The target is the DUF1016 N-terminal domain-containing protein from Segatella hominis.

Target sequence: MSEDLKERYPKMGVSSRQLWNIKKFYERYAGHDEKVLRSVALLPWSHNLLLLSKGLNDEATLYYAQETVTKGWNRDLLLNAIKLKI

Starting binder sequence: VEELIREVEDLGERVERVRRAKRSGRGSRREIREELEEILDKMEDVAERILDALDEAAKRGASKRERKKLIILLAMLMSLREEAAELLERV

The two are predicted to dock like this:
Amino acid sequence: MSEDLKERYPKMGVSSRQLWNIKKFYERYAGHDEKVLRSVALLPWSHNLLLLSKGLNDEATLYYAQETVTKGWNRDLLLNAIKLKI
Amino acid sequence: VEELIREVEDLGERVERVRRAKRSGRGSRREIREELEEILDKMEDVAERILDALDEAAKRGASKRERKKLIILLAMLMSLREEAAELLERV
């Protein structure tokens, strides 16, 4: 997967570490409701990496993505919200 | 899909050119800031178009290969968008 992405998209200047994260993003959202993708696409990449690390289902992912946009949460606030199950 | 790939590739090249110019001290801060703001505006447009293409592909039952390309492209763009935003913050 990551080696295939390097061969296909070499001009994009994305590091091997980011290619691994991009693969994780694809694996998480492939086959899932497109509205989840649309919501997480509004977030900074670092927020998305945090969401991927927490093993959330689609409902929780959508909720935290929407709350982040609505309330302007930075990464630390998002992390705390997930921990406190807010 | 091929047009969107070309656009994301171009944005990546634009980000790299700005990174190089900033590192070398070439170009004015104003010019660098303006280019980064234009890059970020374009990234927002391209991201919306990728998401629209994903919606359309889902509706017509497009191949897994086509949808894979679009999801990966979206993630690449989001990664580049954060890099551009970080560069702008440091201008």
């Amino acid at each position: 997967m990551s080696e295939d992405l390097k061969e296909r998209y070499p001009k994009m200047g994305v590091s091997s570490r980011q290619l691994w994260n991009i693969k994780k993003f694809y694996e998480r959202y492939a086959g899932h409701d497109e509205k989840v993708l649309r919501s997480v696409a509004l977030l900074p990449w670092s927020h998305n990496l945090l969401l991927l690390s927490k093993g959330l289902n689609d409902e929780a992912t959508l909720y935290y993505a929407q709350e982040t946009v609505t309330k302007g949460w930075n990464r630390d606030l998002l992390l705390n919200a997930i921990k406190l199950k807010i | 899909v091929e047009e969107l790939i070309r656009e994301v590739e171009d944005l990546g090249e634009r980000v790299e050119r700005v990174r190089r110019a900033k590192r070398s001290g070439r170009g004015s801060r104003r010019e660098i800031r303006e280019e980064l703001e234009e890059i970020l505006d374009k990234m927002e447009d391209v991201a919306e178009r990728i998401l629209d293409a994903l919606d359309e592909a889902a509706k017509r039952g497009a191949s897994k290969r086509e949808r894979k390309k679009l999801i990966i492209l979206l993630a690449m763009l989001m990664s580049l968008r954060e890099e551009a935003a970080e560069l702008l913050e440091r201008v």

Every structure and outcome here is a computer prediction, and none has been measured in an experiment.

What happens if the binder takes Glu9Tyr, Asp52Glu and Glu82Val? Glu9 rests against the target's Lys11 and Met12, Asp52 forms a salt bridge with its Arg38, and Glu82 hydrogen-bonds to its Trp45 and Ser46. Predicted binding is much weaker, and the starting design remains the current lead. The complex cannot be modelled reliably, so there are no new contacts to read. Valine cannot make glutamate's side-chain hydrogen bonds, but any of the substitutions could be responsible.

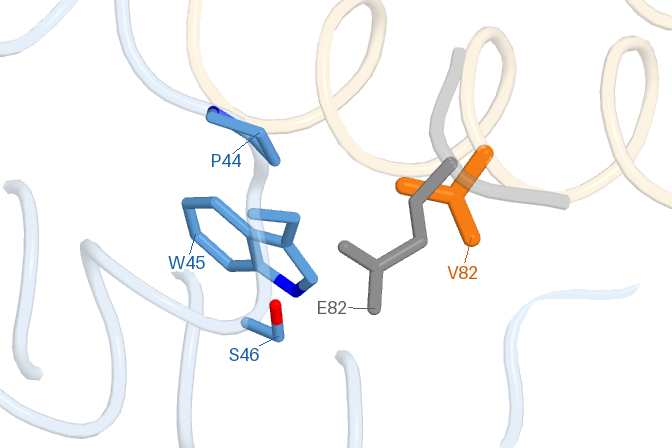
Glu82Val beside the target's Pro44, Trp45 and Ser46, with the old side chain gray, the new one orange and target residues blue. In every panel, a dashed line is a polar contact in that particular model; the text follows the consensus of the predictions, so the two can differ.

How does the binder fare with Ile71Tyr and Ala75Gly, in its third helix? Ile71 touches the target's Phe25, Tyr26 and Leu37, and Ala75 its Ile22, Phe25 and Trp45. Predicted affinity increases, and this design becomes the current lead. Tyr71 extends to the target's Tyr29 and Ala30 and hydrogen-bonds to the Tyr29 backbone, while Gly75 makes only faint contact. The tyrosine may add an anchor and the glycine may let the helix settle closer, though this step cannot separate them.

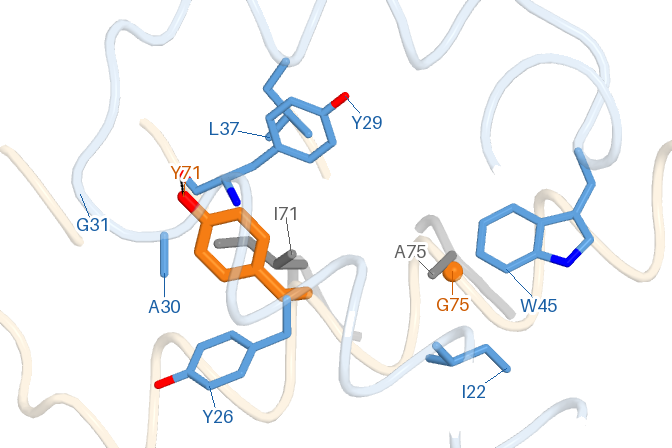
Ile71Tyr and Ala75Gly near the target's Ile22, Tyr26, Tyr29, Leu37 and Trp45.

What about Asp55Asn with Arg81Asp? Asp55 pairs with the target's Arg38 but also lies near its like-charged Glu34, and Arg81 hydrogen-bonds to the target backbone at Ala41 and Leu43. The design ranks far worse. Asn55 keeps only the Glu34 contact, and Asp81 has no steady partner. Aspartate is short and cannot donate hydrogen bonds to backbone carbonyls as arginine does, which may explain much of the loss.

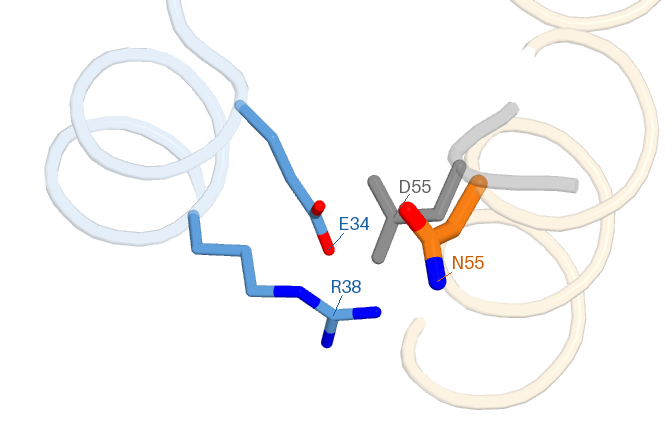
Asp55Asn with the target's Glu34 and Arg38.

Where do Ala47Arg, Leu54Ile and Leu77Val take the current lead? Of the old residues, Leu54 grazes the target's Leu37, and the others have no lasting contact. Predicted affinity is lower. Ile54 presses against Leu37, Val77 stays clear, and Arg47 bonds to the target's Ala41 backbone, while the binder's Arg81 loses its own bond there. The arginines may be competing for the same site.

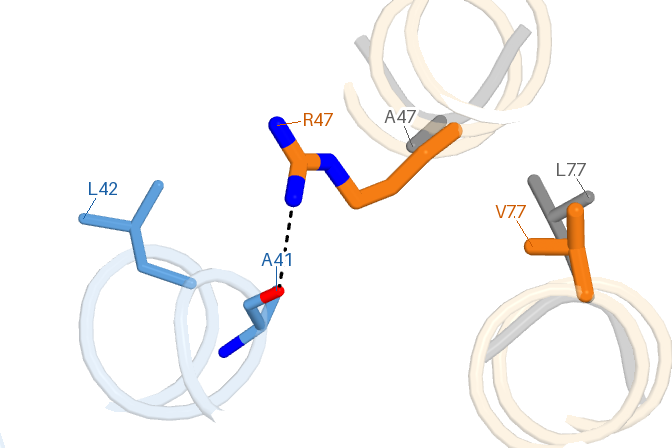
Ala47Arg and Leu77Val, shown with the target's Ala41 and Leu42.

Suppose the substitutions are Lys68Glu and Met78Leu: what follows? Lys68 lies against the target's Tyr26, and Met78 sits among its Phe25, Ala41 and Trp45. Predicted affinity decreases sharply. Yet Glu68 adds a salt bridge to the target's Arg8 and contact with its Met1, and Leu78 keeps methionine's neighbours. The contacts do not explain the drop, though branched leucine may fit less well than flexible methionine.

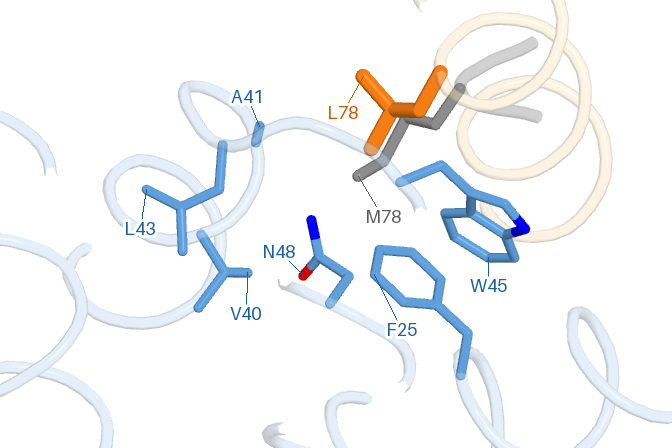
Met78Leu among the target's Phe25, Ala41, Trp45 and Asn48.

What do Leu51Ala, Tyr71Phe and Ile72Thr do together? Leu51 covers the target's Leu37, Arg38 and Ala41, Tyr71 bonds to its Tyr29 backbone, and Ile72 meets its Ile22 and Tyr26. Predicted binding is far weaker. Ala51 retains only a backbone hydrogen bond to Arg38, Phe71 keeps its ring contacts without the hydrogen bond, and Thr72 shifts to the target's Met1 and Leu5. Lost hydrophobic packing and the missing hydroxyl probably both contribute.

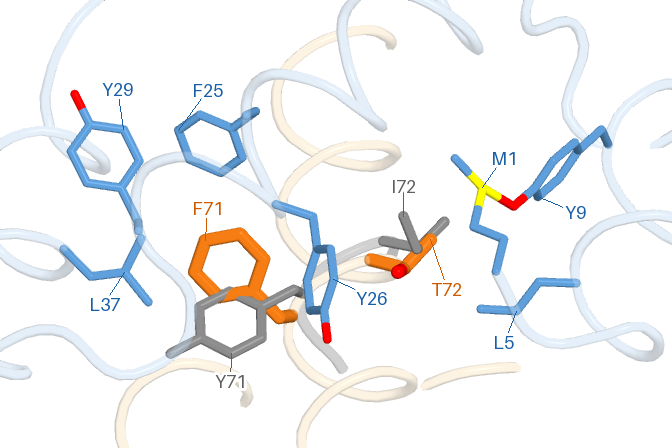
Tyr71Phe and Ile72Thr near the target's Met1, Leu5, Tyr26, Tyr29 and Leu37.

And if Ile72Lys is paired with Glu82Val? Ile72 lies on the target's Ile22 and Tyr26, and Glu82 bonds to its Trp45 and Ser46. This design ranks much worse, with no dependable model of the complex. Lysine would bring a charge into a hydrophobic patch. Both designs with Val82 have also lost a reliable binding arrangement, which casts suspicion on it without isolating it.

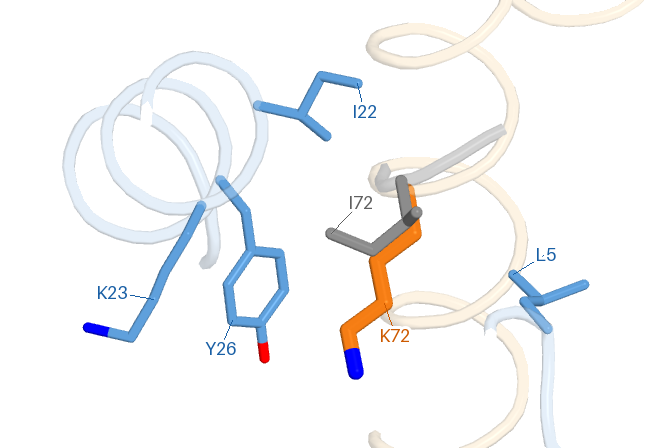
Ile72Lys by the target's Leu5, Ile22, Lys23 and Tyr26.

How do Glu9Thr and Lys68Leu compare with the current lead? Here Glu9 touches the target's Pro10, and Lys68 its Tyr26. Predicted affinity is lower. Thr9 only brushes the target's Met12, and Leu68 adds its Met1 while keeping Tyr26. Elsewhere, the binder's Met76 loses the target's Ile22 and Glu82 sits less snugly against Trp45, so small shifts may offset the gains.

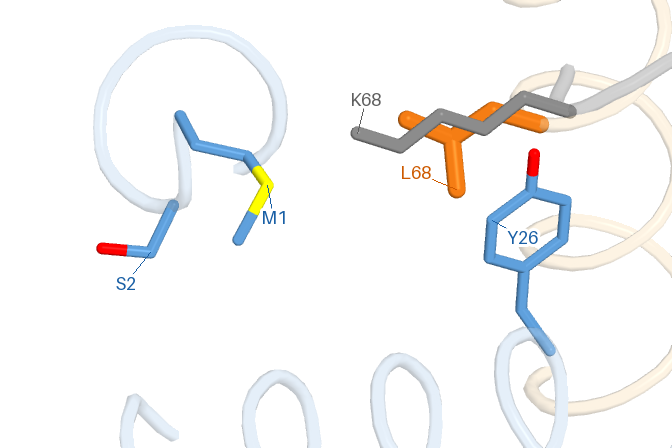
Lys68Leu with the target's Met1, Ser2 and Tyr26.

What comes of Tyr71Val and Glu82Phe? Both old residues hydrogen-bond to the target, Tyr71 at Tyr29 and Glu82 at Trp45 and Ser46. Predicted binding is much weaker. Val71 reaches only the target's Phe25 and Tyr26, and Phe82 lies against Trp45 and Ser46 without bonding to them. Hydrophobic contact seems a poor replacement for these polar anchors.

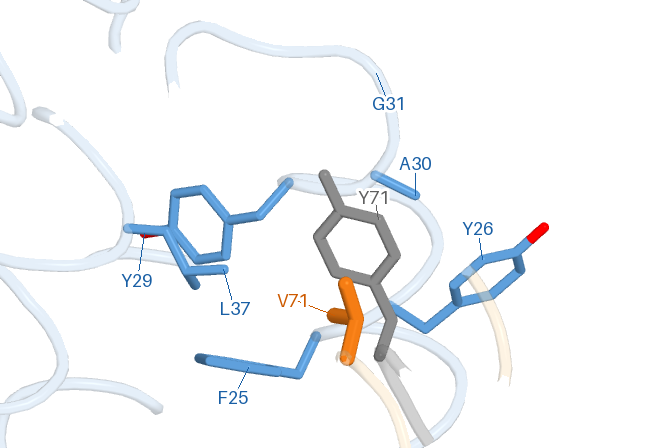
Tyr71Val near the target's Phe25, Tyr26, Tyr29, Ala30 and Leu37.

Now take Glu13Met, Tyr71Thr and Met78Ile: which way does the prediction move? Glu13 has no steady partner, Tyr71 spans the target's Tyr26, Tyr29, Ala30 and Leu37, and Met78 meets its Phe25, Ala41 and Trp45. Predicted affinity decreases. Met13 skims the target's Lys11, Ile78 keeps the same neighbours, and Thr71 touches only Phe25 and Tyr26. Threonine has a hydroxyl, but is apparently too short to deliver it to Tyr29.

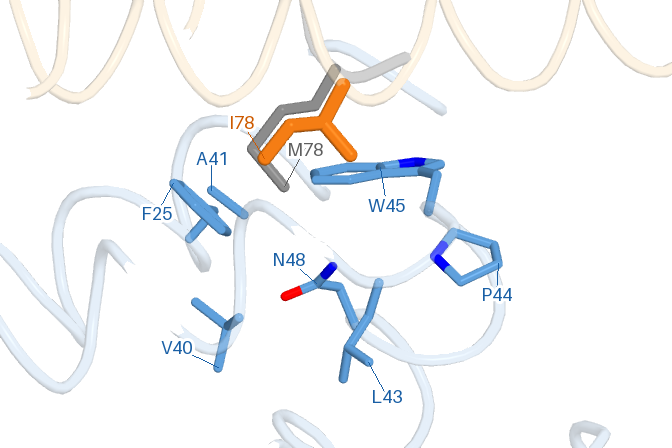
Met78Ile among the target's Phe25, Ala41, Trp45 and Asn48.

What is the effect of Asp55Phe, Tyr71Ile and Leu74Asn? Asp55 sits by the target's Glu34 and Arg38, Tyr71 bonds to its Tyr29, and Leu74 contacts its Phe25 and Leu37. The design ranks far worse. Phe55 leans on Glu34 and Arg38 with no salt bridge, Ile71 loses Tyr29, and Asn74 scarcely reaches its neighbours. The binder's Arg81 also loses its bonds to the target backbone. Polar asparagine likely suits this nonpolar patch badly, though it is one change among several.

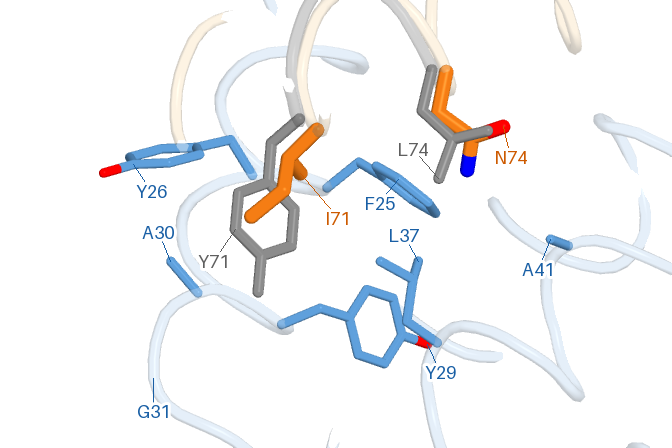
Tyr71Ile and Leu74Asn near the target's Phe25, Tyr26, Tyr29, Leu37 and Ala41.

What if Tyr71Ile comes with Lys68Leu and Leu73Phe? Tyr71 holds the target's Tyr29, Lys68 touches its Tyr26, and Leu73 makes no regular contact. Predicted affinity is much lower. Leu68 stays on Tyr26 and Phe73 finds the target's Tyr9, but Ile71 again falls short of Tyr29. Every replacement of Tyr71 has lost that hydrogen bond, suggesting that it matters, although none came alone.

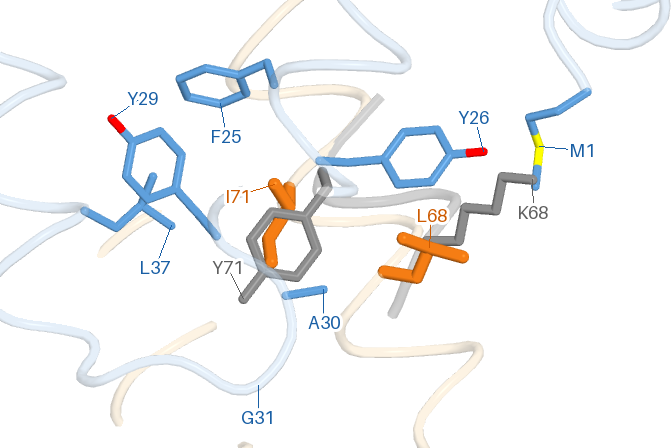
Tyr71Ile and Lys68Leu near the target's Met1, Phe25, Tyr26, Tyr29 and Leu37.

How does the pair Asp52Glu and Lys68Met perform? Asp52 is salt-bridged to the target's Arg38, and Lys68 rests on its Tyr26. Predicted binding is far weaker. Glu52 loses the bridge despite keeping the charge, and Met68 adds the target's Lys23, while the binder's Met76 and Met78 lose the target's Ile22 and Phe25, respectively. Glutamate's extra carbon may put the carboxylate out of position.

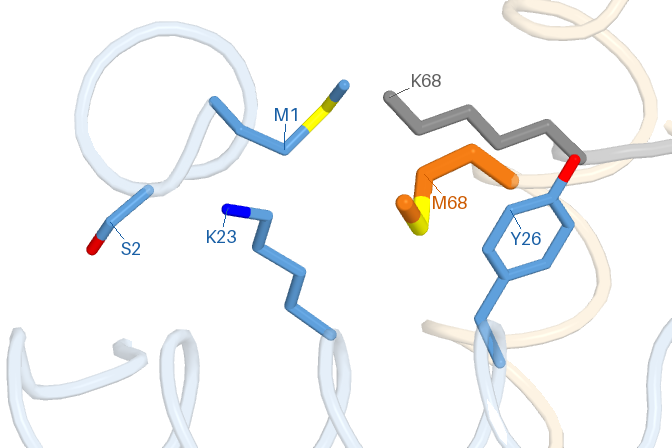
Lys68Met with the target's Met1, Ser2, Lys23 and Tyr26.

What happens with Asp55Ala, Met76Ile and Ser79Val? Asp55 lies between the target's Glu34 and Arg38, Met76 touches its Tyr9, Met12 and Ile22, and Ser79 bonds to its Gln18 and touches Trp45. Predicted affinity is higher, and these substitutions join Tyr71 and Gly75 in the current lead. Ile76 adds the target's Val14, Val79 nestles among Val14, Gln18, Ile22 and Trp45, and the binder's Leu80 also reaches Val14. This fuller hydrophobic cluster plausibly outweighs the lost hydrogen bond. Ala55 gives up both a salt bridge and a repulsion, so that bridge appears dispensable in this combination.

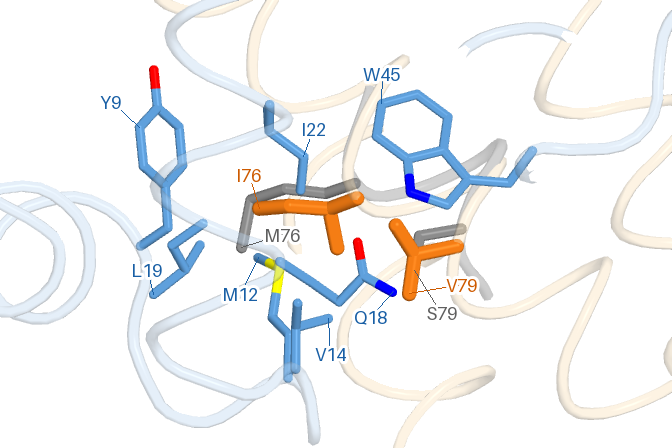
Met76Ile and Ser79Val among the target's Tyr9, Met12, Val14, Gln18, Ile22 and Trp45.

Where do Lys69Glu, Ile72Ala and Met78Leu leave this design? Lys69 has no stable contact, Ile72 now meets the target's Leu5, Tyr9, Ile22 and Tyr26, and Met78 its Phe25, Ala41 and Trp45. It ranks worse. Glu69 gains a salt bridge to the target's Arg8 and a hydrogen bond to Tyr9, and Leu78 keeps its neighbours, but Ala72 hardly reaches the surface. The new polar contacts probably cannot repay the lost packing.

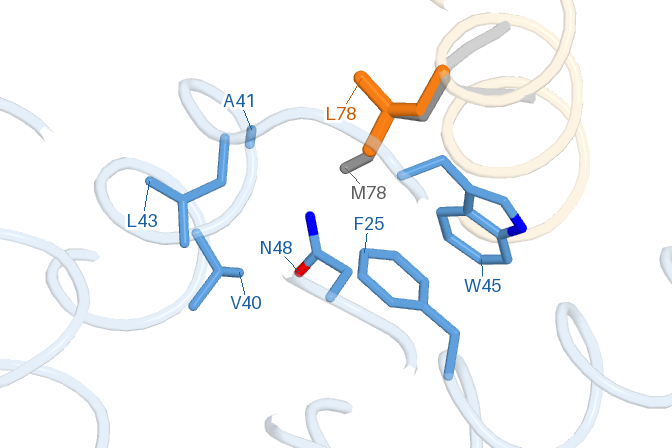
Met78Leu beside the target's Phe25, Val40, Ala41 and Trp45.

What do Gly75Leu and Glu82Arg bring? Gly75 lightly touches the target's Ile22 and Trp45, and Glu82 bonds to its Trp45 and Ser46. Predicted affinity decreases steeply. Leu75 contacts the target's Ile22, Phe25 and Tyr26, but the binder's Ile72, Leu74 and Leu80 each lose a partner, as though its bulk props the helix away. Arg82 touches Trp45 without glutamate's hydrogen bonds.

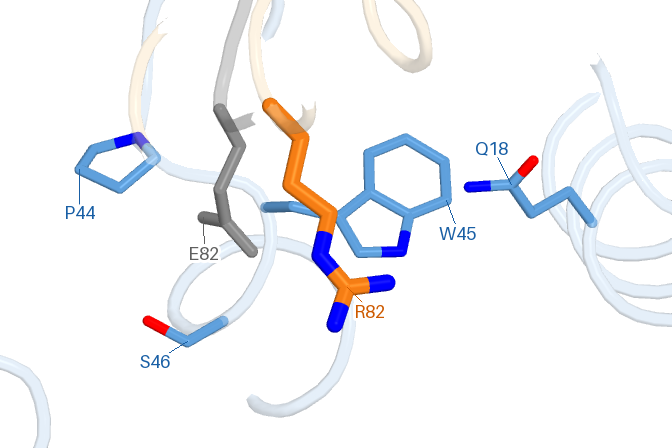
Glu82Arg near the target's Gln18, Pro44, Trp45 and Ser46.

The best design overall carries Ile71Tyr, Ala75Gly, Asp55Ala, Met76Ile and Ser79Val. It ranks far better than the start, and its predicted interface is confident.

Final binder sequence: VEELIREVEDLGERVERVRRAKRSGRGSRREIREELEEILDKMEDVAERILDALAEAAKRGASKRERKKLYILLGILMVLREEAAELLERV

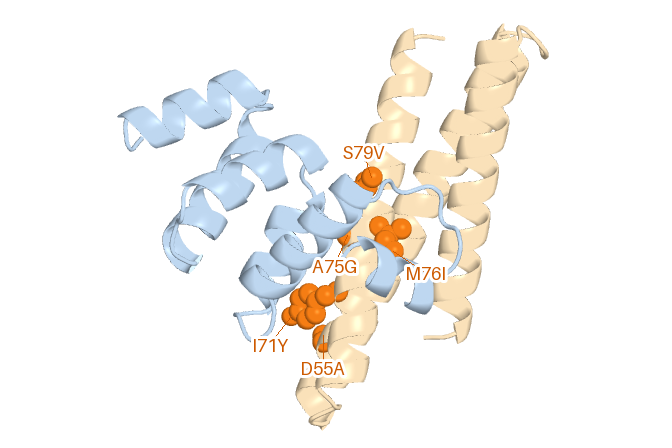
The final complex, with the target pale blue, the binder pale orange and side chains that differ from the start as orange spheres.

So what does this target want? Every substitution came with others, so single positions are judged by inference. The predictions favor a hydrophobic face on the binder's third helix: Ile72, Ile76, Val79 and Leu80 over the target's patch around Tyr9, Val14 and Ile22, with Leu74 and flexible Met78 against its Phe25 and a tiny residue at 75. Around that face they favor hydrogen bonds to the target backbone, from Tyr71 to Tyr29, Arg81 to Ala41 and Leu43, and Glu82 to Trp45 and Ser46. On the second helix, they favor bulky, nonpolar Leu51 and short, acidic Asp52 at the target's Arg38, and allow alanine at 55. They argue against small or polar residues at 72, a polar one at 74, bulk at 75, and replacing Lys68, Met78 or the polar anchors, even when the replacement adds contacts.